# Substitutions in a minibinder against a bacterial thioredoxin-like protein

Our target was a bacterial thioredoxin-like fold domain-containing protein, or possibly one domain of it. Its site combined proline-containing loops, short stretches of strand, and helices bearing both hydrophobic and charged side chains.

The target sequence: MKKAVDILVIGTEPPCPRCDLLGLLLQQEAPEGGNWVLRHCAFDAPEAVQLGTALRCRIGTAGHVASAADIHMDREEVYRLAAGPSGKVALRPADRWSPELDRALEPCRLAAPAAGFLMTPVLVIDGRVVHHGNVPQRESIAALLRKELRGAGF

The starting binder, a helical miniprotein of 70 residues: SELEEIAKELGWFYEEFFGDEDNDGGKSKEEIIKLLLSNIKATDEEKEILKKYLLELFKEFEERKKRYKQ

Structure prediction before any mutation:
């Protein structure tokens, strides 16, 4: 029996706009009817902690990286970028994502490896980290899935 | 309910940007809640309900973070 390809997004619980969007794009771009499963867990869940330990790093958020690397992050401005129109509740967290949000967090993403971090969202396929730190373009996600799923008979 | 969904959405901001001694930006929980609720259209009664949900979520997050730091 062929085992399913395991696709894991490590982010926050509840899901933040970045990890929710990454999960949505993965669901949309993964082959229909394929033998894969998409899962999500928080950065502090046992599975994520075990992965970080195995890689000799810490999986954490942009806030953790900012604090550890002493990077000024304007948390009020980041909240404003993601809050959206006043009085409107998003249908899902992904609706709150924008390129400006990832751009505001880019200094943290760039600093994360030197600070000993894999920054959320972290994308893991069959136990291998294949992306971390931001939400790639849809085309990049499609290409990544084609590459990573090729060996699994997709 | 809708208020529970709003609280969950606001909780991700807390988790990612404010959520422990190393990550709170020097803000108290009260200051963080005030910021999170500042852009929400809700009655004072609804905001008190949201505050209670947020405090429960923060407590859960803090317990998880104790395990994460070990």
């Amino acid at each position: 029996m062929k085992k399913a390809v395991d696709i894991l997004v490590i982010g926050t619980e509840p899901p933040c706009p970045r990890c929710d969007l990454l999960g949505l794009l993965l669901q949309q771009e993964a082959p229909e009817g394929g033998n894969w499963v998409l899962r999500h867990c928080a950065f502090d869940a046992p599975e994520a902690v075990q992965l970080g330990t195995a890689l000799r790093c810490r999986i954490g958020t942009a806030g953790h990286v900012a604090s550890a690397a002493d990077i000024h992050m304007d948390r009020e401005e980041v909240y404003r970028l993601a809050a959206g129109p006043s009085g409107k509740v998003a249908l899902r967290p992904a609706d709150r994502w924008s390129p400006e949000l990832d751009r505001a967090l880019e200094p943290c993403r760039l600093a994360a490896p030197a600070a000993g971090f894999l920054m959320t969202p972290v994308l893991v396929i069959d136990g291998r980290v294949v992306h971390h730190g931001n939400v790639p373009q849809r085309e990049s996600i499609a290409a990544l899935l084609r590459k990573e799923l090729r060996g699994a008979g997709f | 309910s809708e208020l529970e969904e709003i609280a969950k959405e606001l909780g991700w901001f807390y988790e990612e940007f404010f959520g422990d001694e190393d990550n709170d930006g020097g803000k108290s929980k009260e200051e963080i809640i005030k910021l999170l609720l500042s852009n929400i259209k809700a009655t004072d009664e609804e905001k008190e309900i949201l505050k209670k949900y947020l405090l429960e979520l923060f407590k859960e997050f803090e317990e998880r973070k104790k395990r994460y730091k070990q």

Every structure here, like every gain, loss or tie, was computed rather than measured. Each design was made from the best one so far, which we'll call the reference, and substitutions were always in the binder.

## Tryptophan 12 to tyrosine

After we changed tryptophan 12 to tyrosine, predicted affinity was lower. In the binder's first helix, Trp12 had rested against the target's Pro14, Cys16, Pro17 and Ala82. The variant could not be placed reliably on the target, so we had no new contacts to explain the loss. We kept the starting design.

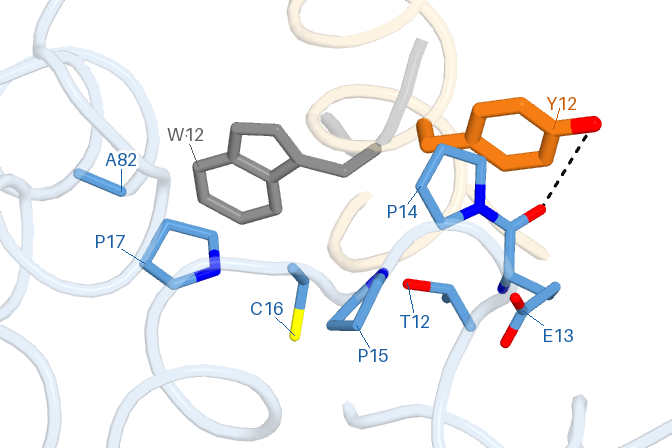
Tryptophan 12 to tyrosine, with the old side chain in gray, the new one in orange, and target residues including Pro14, Cys16, Pro17 and Ala82 in blue. The close-ups each come from a single predicted structure, whose polar contacts are dashed; some don't hold up in repeat predictions, and the text doesn't count them.

## Glycine 25 to tyrosine

Glycine 25 to tyrosine was evaluated for its effect on binding, and the computed call was about neutral. This loop glycine had only grazed the target's Arg75. Tyrosine lay against that arginine and hydrogen-bonded both to it and to the backbone of target Gly63. Perhaps losing glycine's backbone freedom offset those additions. The reference stayed.

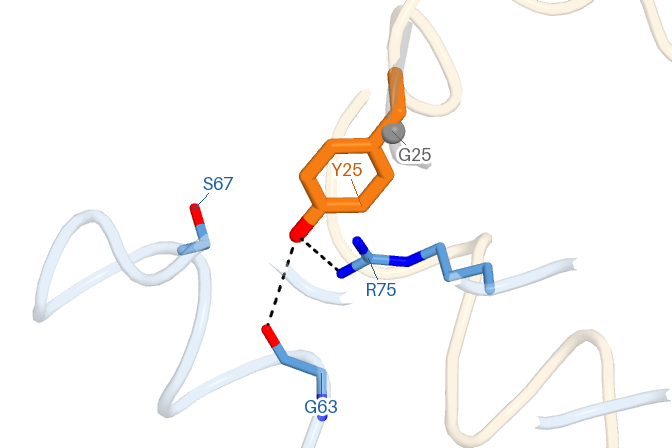
Glycine 25 to tyrosine, beside target Gly63, Ser67 and Arg75.

## Leucine 35 to methionine

With leucine 35 changed to methionine, the modelled grip was hardly tighter or looser than before. From the second helix, leucine had touched the target's Glu76 and Tyr79, while methionine kept only Glu76. The position seemed to tolerate another hydrophobic side chain, but we did not carry the substitution forward.

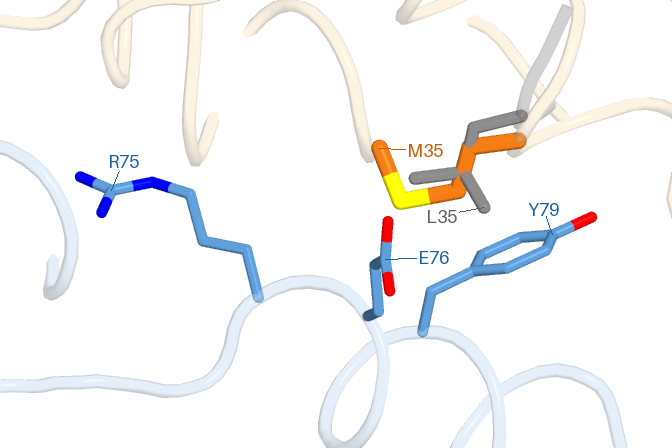
Leucine 35 to methionine, with target Arg75, Glu76 and Tyr79.

## Phenylalanine 13 to arginine, arginine 64 to glutamate, lysine 65 to arginine

Predicted affinity after these three substitutions stood far below that of the reference. Binder Phe13 had leaned on the target's Tyr79 and Ala82. In the third helix, Arg64 had bonded to the backbone of target Glu13 and formed a salt bridge with Asp44, while binder Lys65 made only glancing contact.

No dependable arrangement emerged for the variant. Putting charge into a hydrophobic patch and reversing a salt bridge were both plausible costs, but we could not separate them. We kept none of the three.

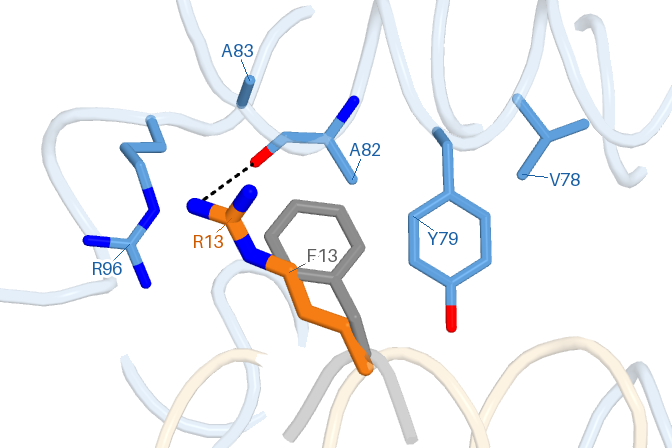
Phenylalanine 13 to arginine, near target Val78, Tyr79, Ala82 and Arg96.

## Glutamate 5 to arginine, glycine 11 to alanine

Together, glutamate 5 to arginine and glycine 11 to alanine made for a better predicted binder. Glu5 had no lasting partner, whereas the longer arginine reached the backbone of target Ala90 with a hydrogen bond. Alanine, like glycine, only brushed target Pro14, though it may have steadied the first helix. Binder Phe17 also gained contact with target Gly63. Neither substitution could take the credit alone, and both entered the new reference.

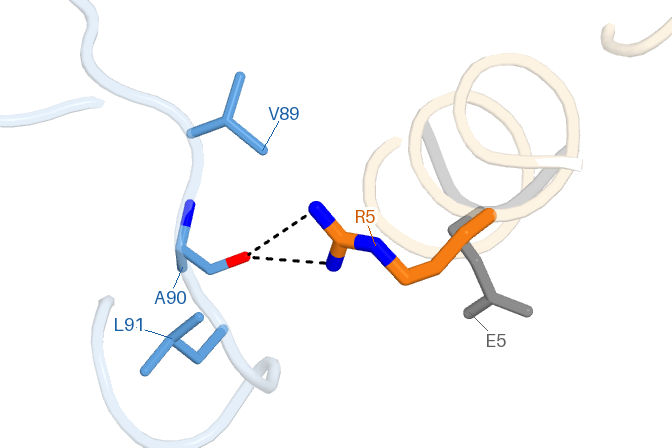
Glutamate 5 to arginine, alongside target Val89, Ala90 and Leu91.

## Phenylalanine 18 to glutamine, lysine 27 to arginine, phenylalanine 61 to glutamate

As a result of this trio, a great deal of predicted affinity was lost. Phe18, in the first helix, had lain against target Arg75, which glutamine scarcely reached. The loop residue Lys27 had paired with target Glu76, but arginine sat by the positive Arg75 instead. Phe61 had no stable contact in this reference, and glutamate there brought negative charge near target Asp44. Lost packing and repulsion may both have contributed, and we set the design aside.

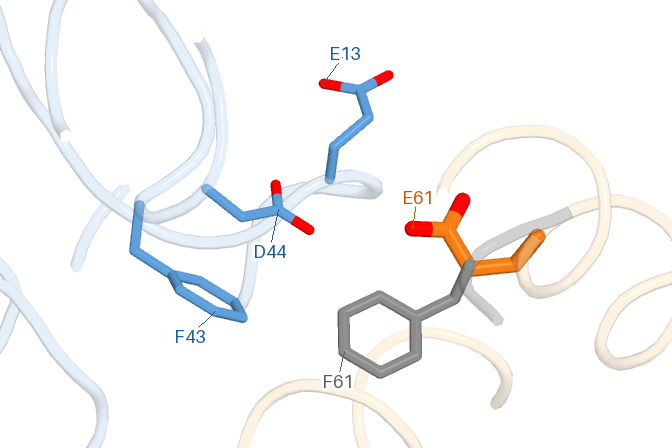
Phenylalanine 61 to glutamate, with target Glu13, Phe43 and Asp44.

## Glutamate 16 to glutamine

After glutamate 16 became glutamine, computed affinity was lower. From the first helix, Glu16 had formed a salt bridge with target Arg18 and a hydrogen bond to the backbone of Ala62. Glutamine lost both while preserving the contacts with target Thr61, and binder Arg5 lost its hydrogen bond too. Since the two side chains are nearly the same size, the negative charge was probably what mattered. Glutamate stayed.

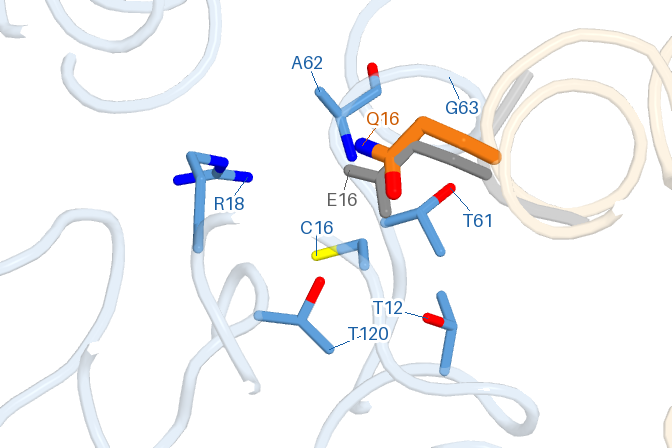
Glutamate 16 to glutamine, among target Cys16, Arg18, Thr61 and Ala62.

## Phenylalanine 61 to serine

When phenylalanine 61 to serine was evaluated, the prediction was roughly neutral. Neither residue engaged the target consistently from this third-helix position. Nearby, binder Arg64 lost its salt bridge with target Asp44, while binder Lys65 settled against that aspartate. The ring appeared dispensable here, but removing it offered no advantage, so the reference held.

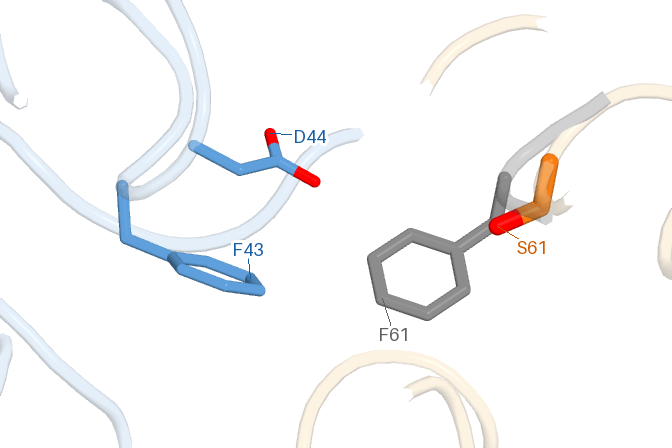
Phenylalanine 61 to serine, near target Phe43 and Asp44.

## Arginine 64 to histidine

With arginine 64 changed to histidine, the predicted grip was far looser than before. Arginine had reached both the backbone of target Glu13 and the charge of Asp44. Histidine, shorter and mostly uncharged, merely skimmed Asp44. Recall that the previous design lost the salt bridge at little cost, which suggested that arginine's reach and backbone hydrogen bond also mattered. We kept arginine.

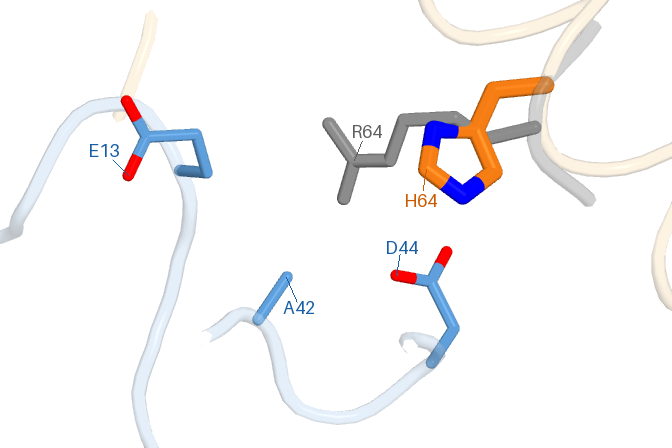
Arginine 64 to histidine, with target Glu13, Ala42 and Asp44.

## Tryptophan 12 to tyrosine, glutamate 16 to leucine, leucine 36 to valine

Modelled affinity after this combination stood below that of the reference, and the binder shifted on the target. Tyr12 kept tryptophan's packing partners and added a hydrogen bond to the backbone of target Ala82. Leu16, however, gave up the polar links to target Arg18, Thr61 and Ala62. In the second helix, Val36 lost leucine's packing and backbone hydrogen bond with target Tyr79. The result fitted a need for Glu16 without isolating it, and we retained the reference.

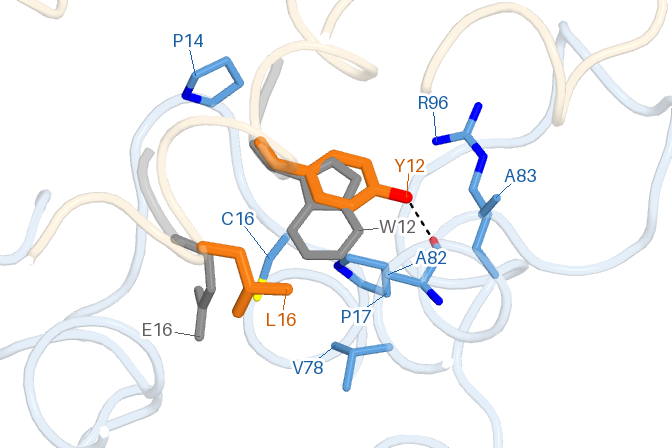
Tryptophan 12 to tyrosine and glutamate 16 to leucine, with target Cys16, Pro17, Val78 and Ala82.

## Leucine 10 to isoleucine

Leucine 10 to isoleucine made for an essentially unchanged binder in the prediction. Leucine had sat against target Tyr79, while isoleucine, which branches closer to the backbone, made only faint contact. This piece of first-helix packing apparently contributed little. We stayed with leucine.

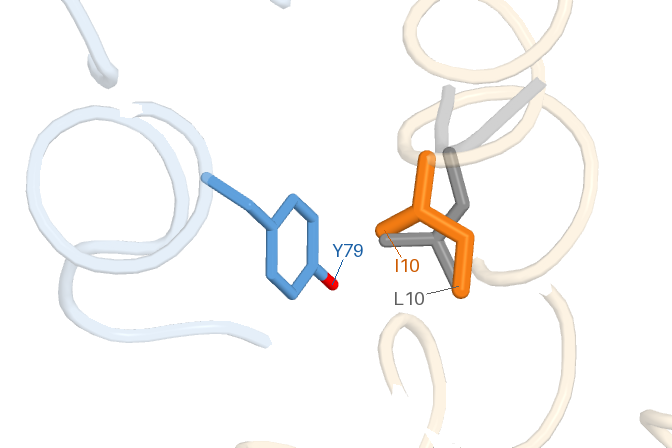
Leucine 10 to isoleucine, next to target Tyr79.

## Leucine 10 to methionine, alanine 11 to valine, phenylalanine 13 to tyrosine

As a result of these first-helix substitutions, predicted affinity was lost. Met10 hardly reached target Tyr79, and Val11 lost alanine's light touch on target Pro14. Tyr13 kept contact with Tyr79 but exchanged packing on target Val78 for a hydrogen bond to the backbone of Arg75. A hydroxyl in hydrophobic surroundings, or valine's poor fit to helices, might have been responsible. None went forward.

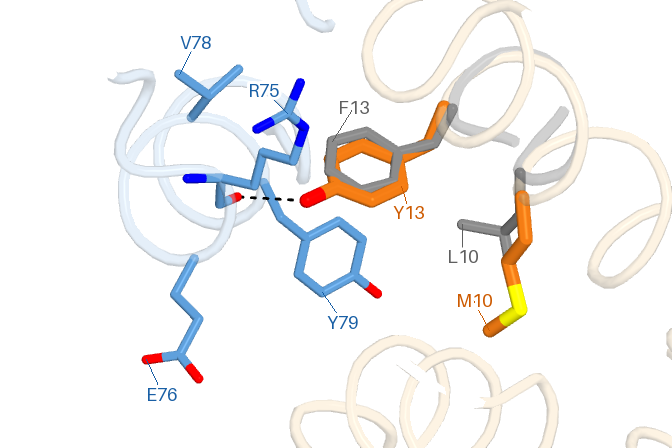
Phenylalanine 13 to tyrosine and leucine 10 to methionine, beside target Arg75, Val78 and Tyr79.

## Phenylalanine 13 to histidine, asparagine 23 to aspartate

After this pair of substitutions, expected affinity was much lower. His13 touched target Ala82 in place of Val78 and Tyr79. In the binder's loop, Asp23 lost asparagine's contacts with target Gly63 and His64, and binder Glu16 and Phe17 lost some packing as well. A smaller, more polar ring may have suited the hydrophobic patch poorly, although the loop substitution could have shared the blame. The reference was unchanged.

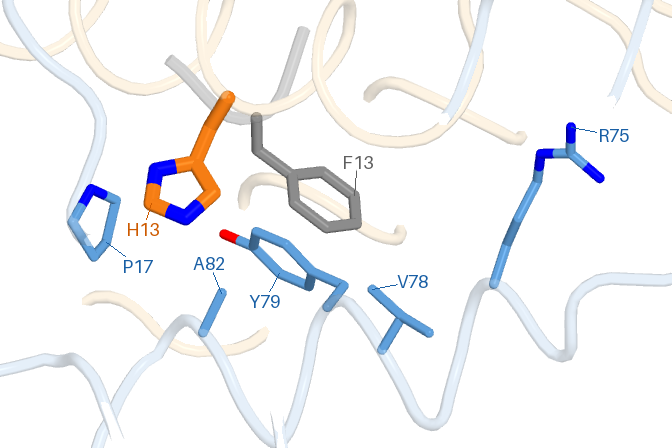
Phenylalanine 13 to histidine, among target Pro17, Val78, Tyr79 and Ala82.

## Lysine 65 to glutamate

Lysine 65 to glutamate was evaluated next, and the computed call was favorable. Lysine had only grazed target Asp44, whereas glutamate hydrogen-bonded to target His64. Binder Tyr68 gained contacts with target Arg58 and His64, and binder Lys8 met target Pro14, though binder Asp20 lost its own bond to His64. The charge reversal may have helped the third helix settle against the target. This design became the reference.

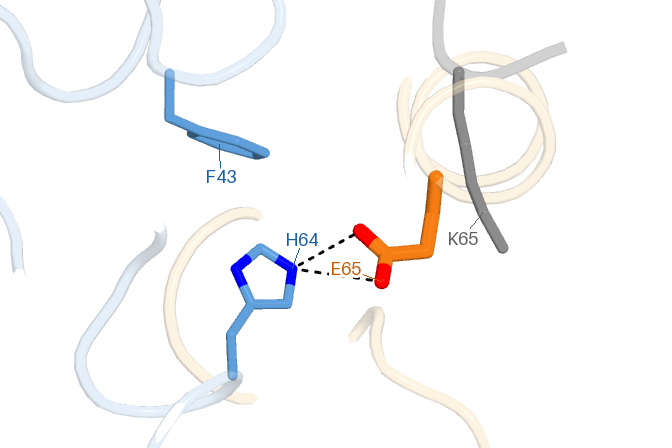
Lysine 65 to glutamate, with target Phe43 and His64.

## Glutamate 16 to lysine, glutamate 65 to leucine

This double variant's modelled grip was far looser than before, and it had no trustworthy placement on the target. Lysine presumably put positive charge where Glu16 had paired with target Arg18, and leucine's side chain could not reproduce Glu65's hydrogen bond to target His64. We kept both glutamates.

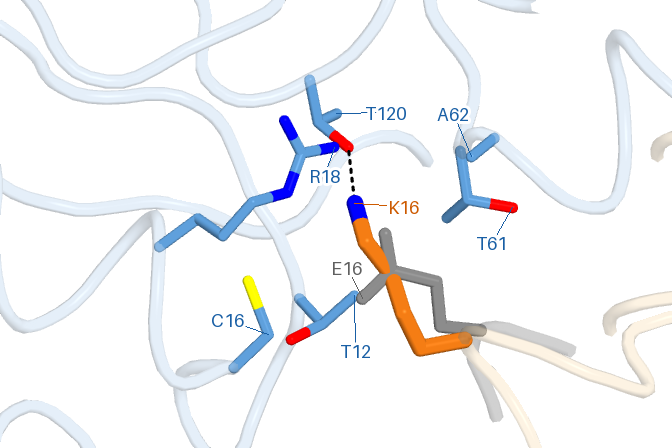
Glutamate 16 to lysine, near target Cys16, Arg18 and Thr61.

## Glutamate 2 to arginine, tryptophan 12 to serine, glutamate 15 to glutamine

Predicted affinity after these first-helix substitutions stood above that of the reference. Position 2 had no persistent contact before or after. Gln15 kept most of glutamate's contacts and added a backbone hydrogen bond to target Thr61, while removing a negative charge near target Glu13.

Ser12 held on to target Cys16 but released Pro17 and Ala82. Meanwhile, binder Phe13 left target Val78 and gained Pro17, Ala83 and Arg96. Perhaps the small serine made room for its neighbor in a way that tyrosine had not, although no substitution here was tested alone. All three were carried forward.

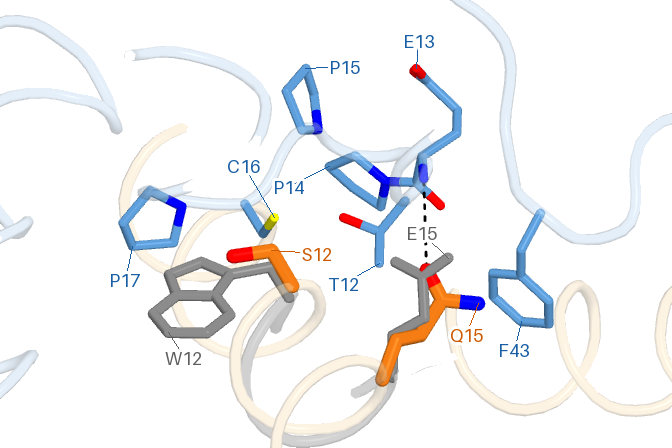
Glutamate 15 to glutamine and tryptophan 12 to serine, with target Thr12, Glu13, Cys16, Pro17 and Phe43.

## The complex as a whole

That design was the best overall, with predicted binding far better than at the start. It carried Arg2, Arg5, Ala11, Ser12, Gln15 and Glu65.

Its sequence: SRLERIAKELASFYQEFFGDEDNDGGKSKEEIIKLLLSNIKATDEEKEILKKYLLELFKEFEEREKRYKQ

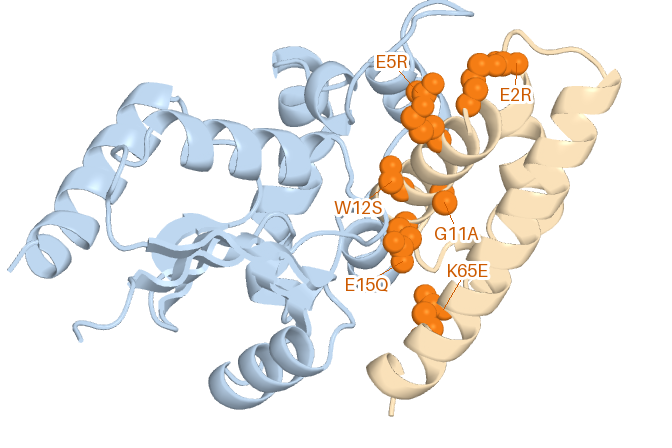
The final complex, with the target in pale blue, the binder in pale orange, and side chains that differ from the start as orange spheres.

So what did this target want? The predictions favored a negative glutamate at binder position 16, facing target Arg18, and a long, positive arginine at 64, reaching target Glu13 and Asp44. Single substitutions supported both. They also favored phenylalanine at 13, against target Pro17, Tyr79 and Ala82, though its replacements always came with other changes. Binder Phe17, Phe18, Leu36 and Tyr68 supplied further packing, but were never tested individually.

Glutamate was preferred over lysine at 65. Serine at 12 and glutamine at 15 were favored only within a group, as were the arginines at 2 and 5 and alanine at 11. Neither Arg5 nor Glu65 retained its hydrogen bond in the final model, so any benefit there may have been indirect. Positions 10 and 35 each tolerated a similar hydrophobic residue.

The predictions argued against removing the charge at 16, shortening 64 to histidine and placing tyrosine at 12. They also disfavored combinations that made 13 more polar or set like charges beside target Asp44 and Arg75. And as position 25 showed, extra contacts alone did not guarantee better predicted binding.